Interviewer: A leucine on a helix sits at the heart of this site, on a DUF952 domain-containing protein from Diaporthales.

The target is: MPAPSVLPEFVYKIVDSAPPSPLPRVFPPSDLDKQDGFIHLSTGRQVPITAGLFFASHTTLWLIKIRLAALTAEPATGNMVKWDDPPNDNDGCPHLYGNFGAVEVDSVQEFERKTGCSAGGYGQDEEWKDVFAASKWLE

The starting nanobody is: QLQLVESGGGLVQAGGSLRLSCTASGSSDIMGWFRQGPGKEREFVAVINMNSGFTYYVDSVKGRFTISRDNAKNTLYLQMNSLKSEDTAVYYCAADARSLFRYDYWGKGTRVTVSS

Backbone model:
Amino acid sequence: MPAPSVLPEFVYKIVDSAPPSPLPRVFPPSDLDKQDGFIHLSTGRQVPITAGLFFASHTTLWLIKIRLAALTAEPATGNMVKWDDPPNDNDGCPHLYGNFGAVEVDSVQEFERKTGCSAGGYGQDEEWKDVFAASKWLE
Amino acid sequence: QLQLVESGGGLVQAGGSLRLSCTASGSSDIMGWFRQGPGKEREFVAVINMNSGFTYYVDSVKGRFTISRDNAKNTLYLQMNSLKSEDTAVYYCAADARSLFRYDYWGKGTRVTVSS
């Protein structure tokens, strides 16, 4: 699938546990990232989709907001971003062949969704798409 | 090897409805529908997490199409209402193997033709 015609300023890493604080120079890849040989990233538009599909059982997620241009700003890193596999939208997902860490990261935001017990509803859970739609930090 | 078999395609008048089915030979966590119209590239239509029931749709079908599943039968459905001529396509069932958004298994497709 092609890259977006206008590249986003930011891409995001979705994680299910609190990132180290302060962030390391090399953020540790997930087991899936290691298995696939690249770091799975998402655009702001893709985050609600990815979270809903693959993190539906989680009530807390963290997003690491990464400056896309910073990932390839230093040629010596050998970093390459490929836009690959149709996610569930017209653009490919950003796949980082290489590493990122504190230098490339803009900020980190914790997100929490309410479940039936905490929401007071009859088993109705807040969906990730609605949590992320309320965020102005997610671009 | 996961095998996917679509059915339910046909000829229908604009404004009409069709229900597509996709039977899988085993379980998969993520399944979806794609389509390829005449002279066009294959495009995403809808996806469902077969376990949680989370769904997502391309904007052009929201409110008209409903993806659903029957886990007892390993079957995925696409209910298509208010069909338009631009919905004319071969519809493909797909399943995500183990990687985020890497649909490794595809059916052969079922043809939907919407006449005006």

How do they meet?

Designer: Every structure here is predicted, and every effect on binding is computed from the modelled interface rather than measured. Numbering runs sequentially along each chain, not by an antibody scheme. That leucine, target Leu53, touches binder Ile30, Val47, Phe54 and Phe101, and its backbone hydrogen-bonds with binder Asn49. The target has its own Phe54 next door.

Interviewer: What happens to binding when the binder carries Ser99Glu?

Designer: Predicted binding stays about level, so the parent, our best design so far, keeps serine. Serine grazes target Asp36, and glutamate only brushes target Phe54. Binder Tyr56 loses its contact with target Asn88, and binder Leu100 leaves target His40 and Phe54, at no evident cost.

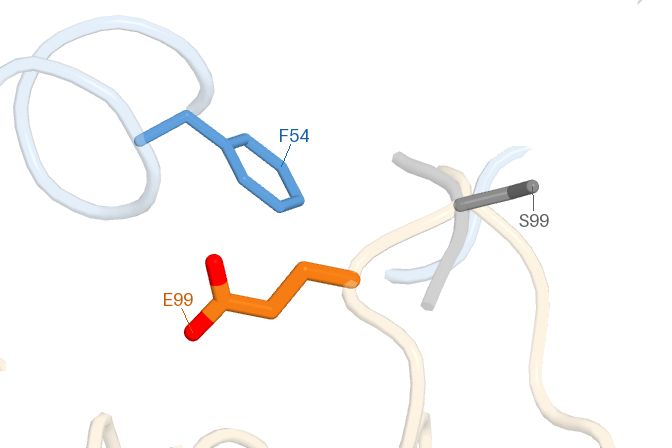
Ser99Glu near target Phe54, with the old binder laid onto the new pose, the old side chain gray, the new one orange and target residues blue. Each close-up shows one of several predicted models, with close polar atoms joined by dashes; a bond that most other predictions lack is treated as absent in the text.

Interviewer: Is Ile30Ser a gain-of-affinity substitution?

Designer: No, predicted affinity falls sharply. Isoleucine rests against target Leu53 and Phe54, whereas the serine design has no reliable placement on the target. A small polar group presumably cannot cover that greasy patch.

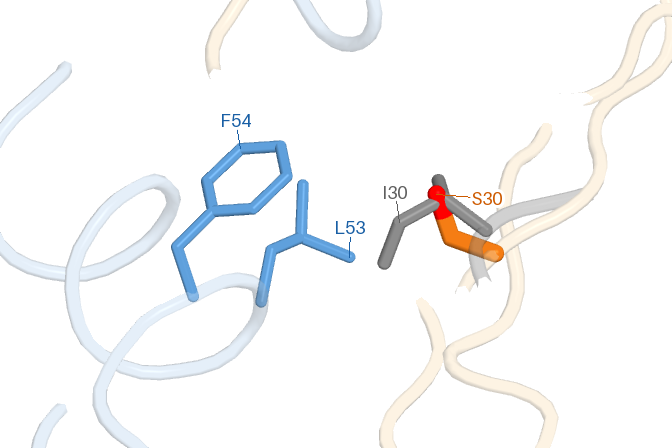
Ile30Ser beside target Leu53 and Phe54.

Interviewer: If the parent acquires Asn49Met, which way does binding move?

Designer: Far downward, the prediction says. Methionine's side chain cannot reproduce asparagine's hydrogen bond to the backbone of target Leu53, which may be why no convincing complex emerges.

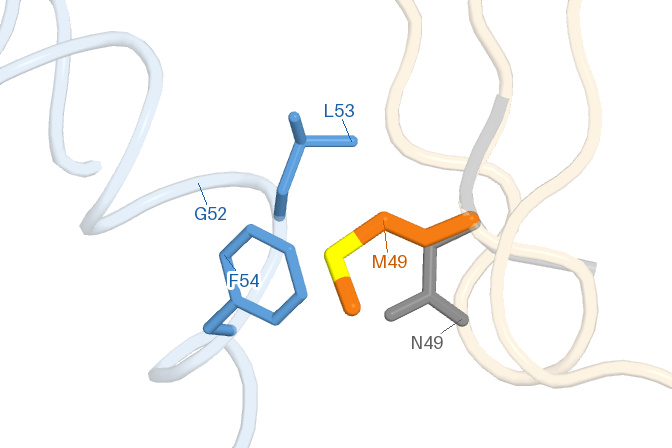
Asn49Met laid onto the parent's pose, with target Gly52, Leu53 and Phe54.

Interviewer: True or false: Phe54Arg makes the nanobody a weaker binder.

Designer: True, it is predicted to be much weaker, and its position becomes uncertain. The binder's ring lies over target Gly52 and Leu53. Glycine leaves a helix surface exposed, which plausibly suits a flat ring better than a flexible, charged chain.

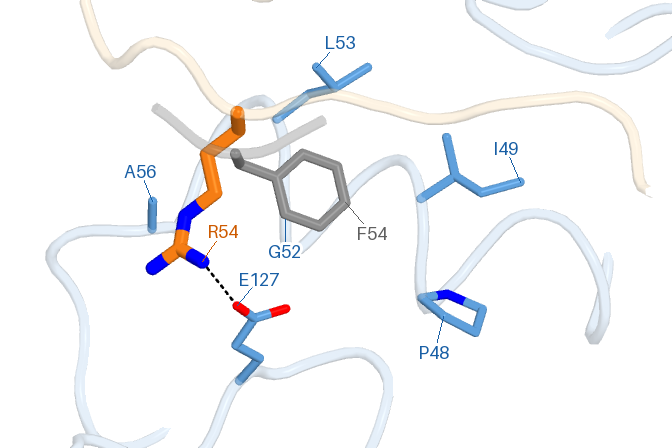
Phe54Arg with target Ile49, Gly52, Leu53 and Glu127.

Interviewer: What does Ile30Met do to binding?

Designer: Modelled binding deteriorates badly. Isoleucine's fit against target Leu53 and Phe54 gives way to an unresolved complex. Methionine is also hydrophobic, so I infer that shape matters too: it is longer, floppier and unbranched.

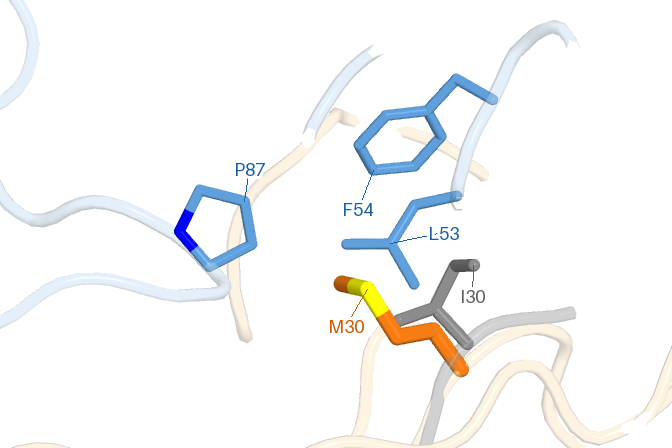
Ile30Met with target Leu53, Phe54 and Pro87.

Interviewer: Does Arg98Lys gain affinity?

Designer: No, computed affinity is essentially unchanged, and arginine stays. Either positive side chain just skims target Leu32 and Gln35, so little seems to depend on the choice in this parent. Binder Tyr56 again slips off target Asn88.

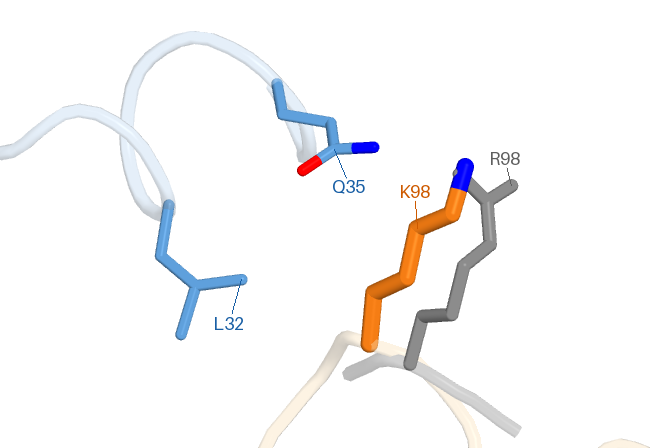
Arg98Lys near target Leu32 and Gln35.

Interviewer: Suppose the parent takes Asn49Phe. Where does binding go?

Designer: Steeply down in the prediction, with no trustworthy arrangement of the pair. Like methionine, phenylalanine adds bulk and gives up the hydrogen bond to target Leu53. This spot appears to need a compact polar group despite its hydrophobic surroundings.

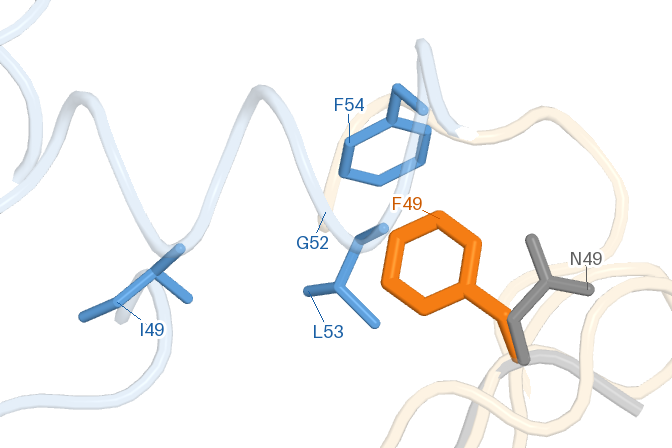
Asn49Phe laid onto the parent's pose, with target Ile49, Gly52, Leu53 and Phe54.

Interviewer: True or false: Val47Ile weakens binding.

Designer: True, it is expected to weaken. Valine sits against target Leu53, and the isoleucine design cannot be placed with confidence. There may be no room for the extra carbon.

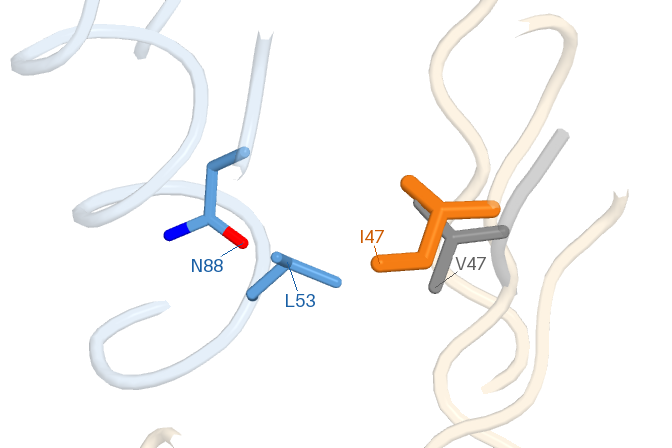
Val47Ile with target Leu53 and Asn88.

Interviewer: What happens when the binder carries Phe101Tyr?

Designer: Predicted binding improves, and this becomes the parent. Phenylalanine nestles among target Thr50, Leu53, Phe54, Pro87 and Cys93. Tyrosine keeps most of these, trades Pro87 for Pro86 and Asn88, and hydrogen-bonds to both the backbone and side chain of Thr50. Its hydroxyl likely adds a polar anchor while preserving the ring's packing.

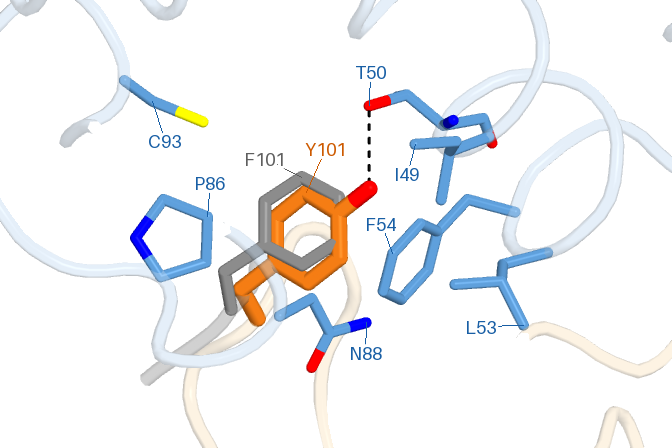
Phe101Tyr among target Thr50, Leu53, Phe54, Pro86, Asn88 and Cys93.

Interviewer: On this parent, is Ser99Glu a gain-of-affinity substitution?

Designer: Yes, computed affinity improves, and glutamate is carried forward. Serine hardly reaches target Leu32 and Phe54. Glutamate hydrogen-bonds to target His40 and His95 and lies against Cys93 and His95, while binder Arg98 gains a salt bridge with target Asp36. The same substitution is neutral alongside binder Phe101, so Tyr101 may position the loop to let the carboxylate reach the histidines.

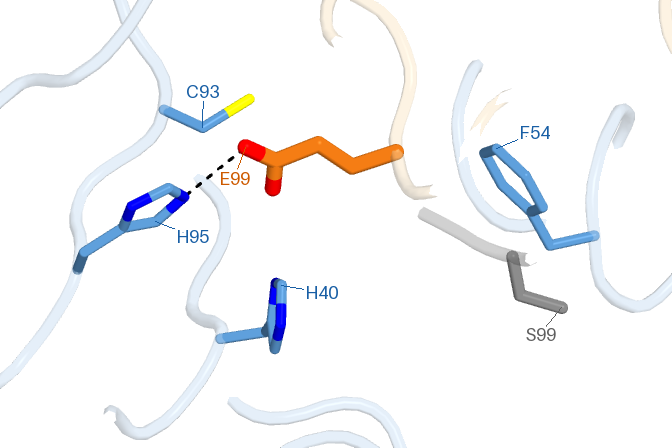
Ser99Glu with target His40, Phe54, Cys93 and His95, the old binder laid onto the new pose.

Interviewer: If the parent now acquires Glu99Phe, which way does binding move?

Designer: Strongly downward, as modelled. The ring finds contact with target His40 and Thr50 but forfeits the hydrogen bonds to His40 and His95. Packing apparently cannot replace that polar pairing.

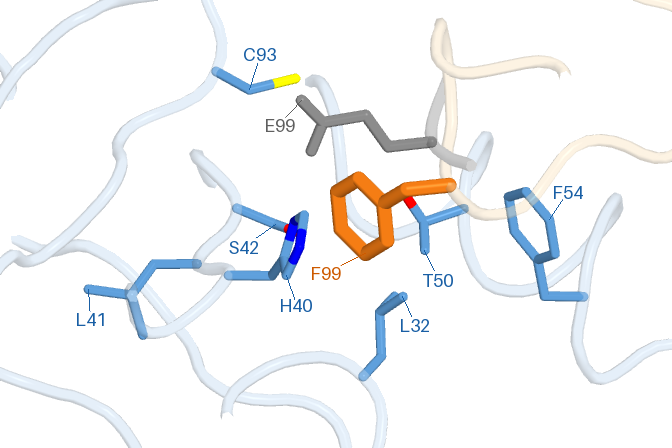
Glu99Phe among target Leu32, His40, Thr50, Phe54 and Cys93.

Interviewer: True or false: Tyr101Thr makes a weaker binder.

Designer: True, predicted binding drops. In the current parent, tyrosine leans on target Pro86 and Cys93. Threonine instead touches target Asp85 and Pro87 and hydrogen-bonds to the Asp85 backbone, while binder Glu99 adds packing against target His40. These gains seem not to repay the loss of the ring.

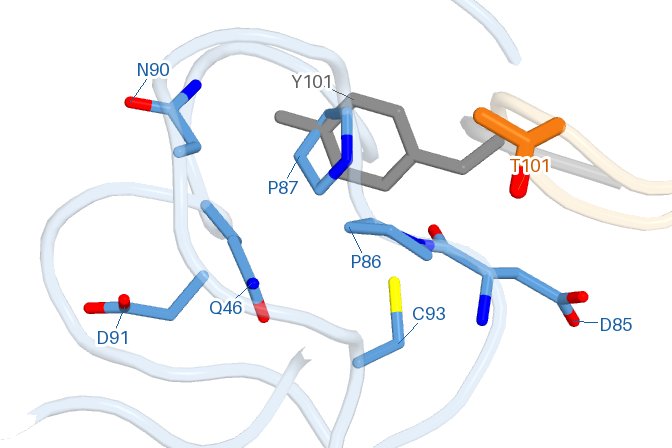
Tyr101Thr with target Asp85, Pro86, Pro87 and Cys93.

Interviewer: What becomes of binding with Val47Ile+Ala97Val?

Designer: It deteriorates greatly in the prediction. Binder Ile47 still meets target Leu53, but Val97 loses alanine's contact with target Phe54 and finds no stable partner. The binder shifts, breaking the salt bridge from its Arg98 to target Asp36 and the hydrogen bond from its Glu99 to target His95. Its Leu100 moves from target Ile49 to Leu32, His40 and Phe54. Added bulk may be responsible, though Ala97Val's share is unknown.

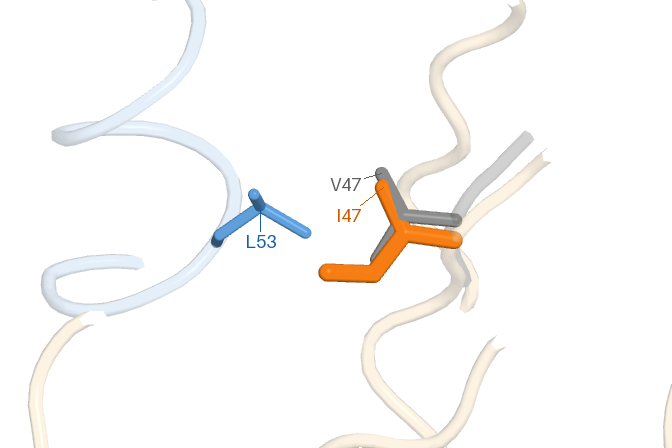
Val47Ile beside target Leu53.

Interviewer: Does Ser52Trp+Phe54Leu raise affinity?

Designer: No, expected affinity plunges, and no dependable complex is found. In the parent, binder Ser52 lightly touches target Gly52 and Ala56, while binder Phe54 covers target Gly52 and Leu53. Tryptophan could crowd the helix, or leucine could cover it poorly; this design cannot separate the two.

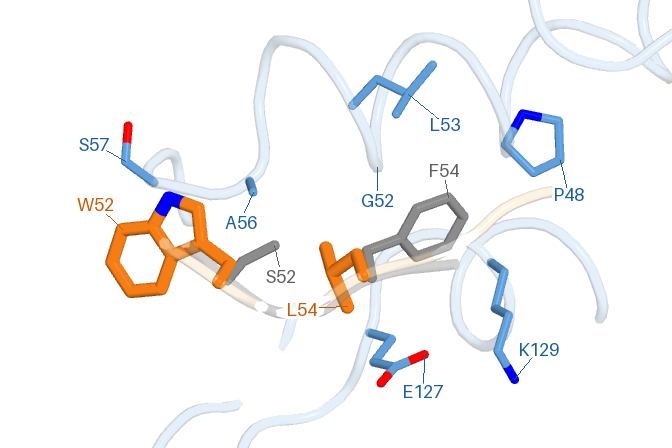
Ser52Trp+Phe54Leu with target Gly52, Leu53, Ala56 and Lys129.

Interviewer: Imagine the parent acquires Ile30Val+Leu100Ile. Where does binding head?

Designer: Far upward, by prediction, making this the new parent. Binder Val30 keeps isoleucine's contacts with target Leu53 and Phe54. Where Leu100 meets target Ile49, Ile100 also reaches target Gln46 and Cys93. Elsewhere, binder Phe54 picks up target Ile49, binder Tyr56 hydrogen-bonds to target Asn90, and binder Val58 meets target Asp89. The interface seems to seat more snugly, but neither substitution alone can take the credit.

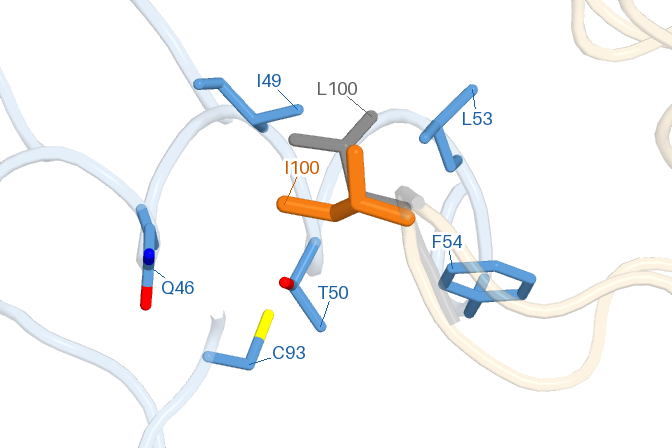
Leu100Ile among target Gln46, Ile49, Thr50, Leu53 and Cys93.

Interviewer: True or false: Phe54Trp+Tyr101Trp weakens the binder.

Designer: True, modelled binding is far weaker. Binder Trp54 retains target Ile49, Gly52 and Leu53 but loses Lys129. Tyr101 now lies against target Asp85, Asn88, Gly92 and Cys93; Trp101 keeps only Gly92, adding Pro86, Asn90 and a hydrogen bond to the Asp91 backbone. Binder Val30, Tyr56 and Val58 lose their links to target Leu53, Asn90 and Asp89, respectively. One or both larger rings may prop the surfaces apart.

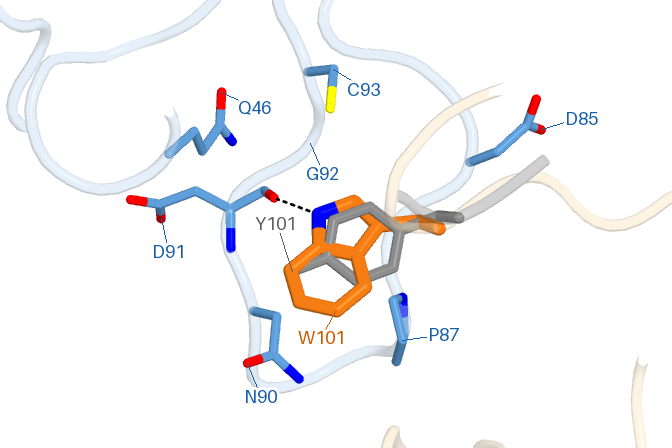
Tyr101Trp with target Asp85, Asn90, Asp91, Gly92 and Cys93.

Interviewer: How does binding respond to Val30Phe?

Designer: It is predicted to deteriorate. Both side chains touch target Leu53 and Phe54, so the contacts do not explain the drop, though it fits a preference for compact, branched residues here.

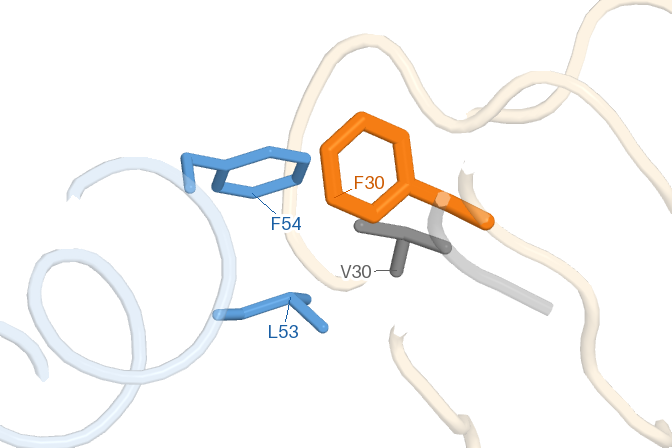
Val30Phe beside target Leu53 and Phe54.

Interviewer: Is Ile100Val a gain-of-affinity substitution?

Designer: No, it greatly reduces computed affinity. Valine keeps target Ile49 and adds Leu53, but gives up Gln46 and Cys93. Binder Tyr56 loses its hydrogen bond to target Asn90, and binder Val58 and Arg102 leave target Asp89 and His95, respectively. Isoleucine's extra reach may help seat the wider interface.

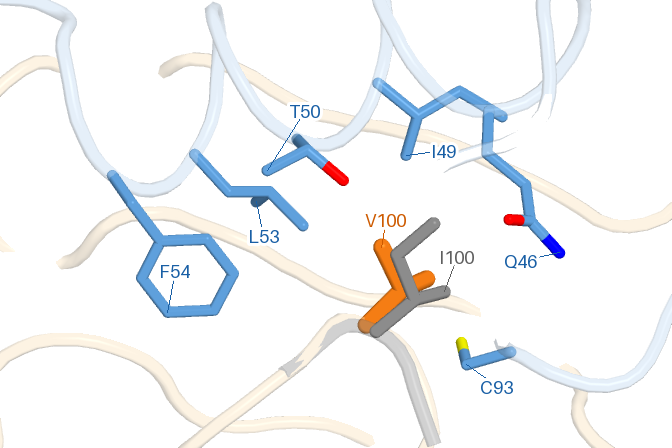
Ile100Val among target Gln46, Ile49, Leu53 and Cys93.

Interviewer: Which design ranks highest overall?

Designer: The one carrying Ile30Val+Ser99Glu+Leu100Ile+Phe101Tyr. It is predicted to bind far better than the start, and its interface is modelled with confidence.

Its sequence is: QLQLVESGGGLVQAGGSLRLSCTASGSSDVMGWFRQGPGKEREFVAVINMNSGFTYYVDSVKGRFTISRDNAKNTLYLQMNSLKSEDTAVYYCAADAREIYRYDYWGKGTRVTVSS

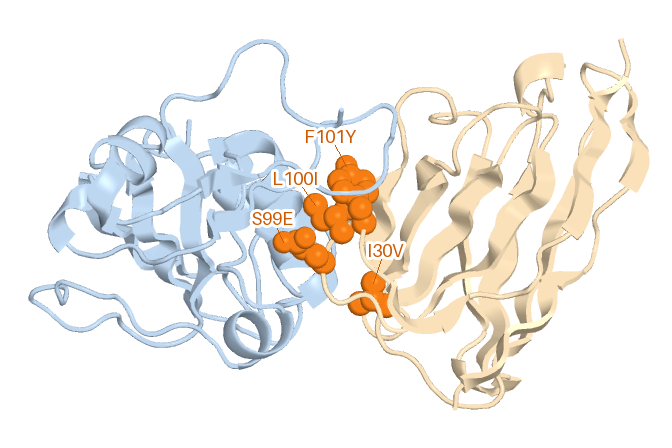
The whole final complex, with the target pale blue, the binder pale orange and side chains that differ from the start as orange spheres.

Interviewer: So what does this target want from a binder?

Designer: Around target Leu53, the predictions favor closely fitted hydrophobic cover: valine or isoleucine at binder position 30, valine at 47 and phenylalanine at 54, with Asn49 bonding to the helix backbone and Ala97 against target Phe54.

In the binder's long loop, they favor tyrosine at 101 against the target loop around Cys93, glutamate at 99 to pair with target His40 and His95 once that tyrosine is present, and isoleucine at 100 spanning target Gln46, Ile49 and Cys93. On the flanks, binder Arg98 forms a salt bridge with target Asp36, and binder Arg102 with target Asp84 and Asp85.

They disfavor polar, flexible or aromatic replacements at binder position 30, extra bulk at 47, large hydrophobic residues at 49 or 99, arginine at 54, tryptophans at 54 and 101 together, and shorter side chains at 100 or 101.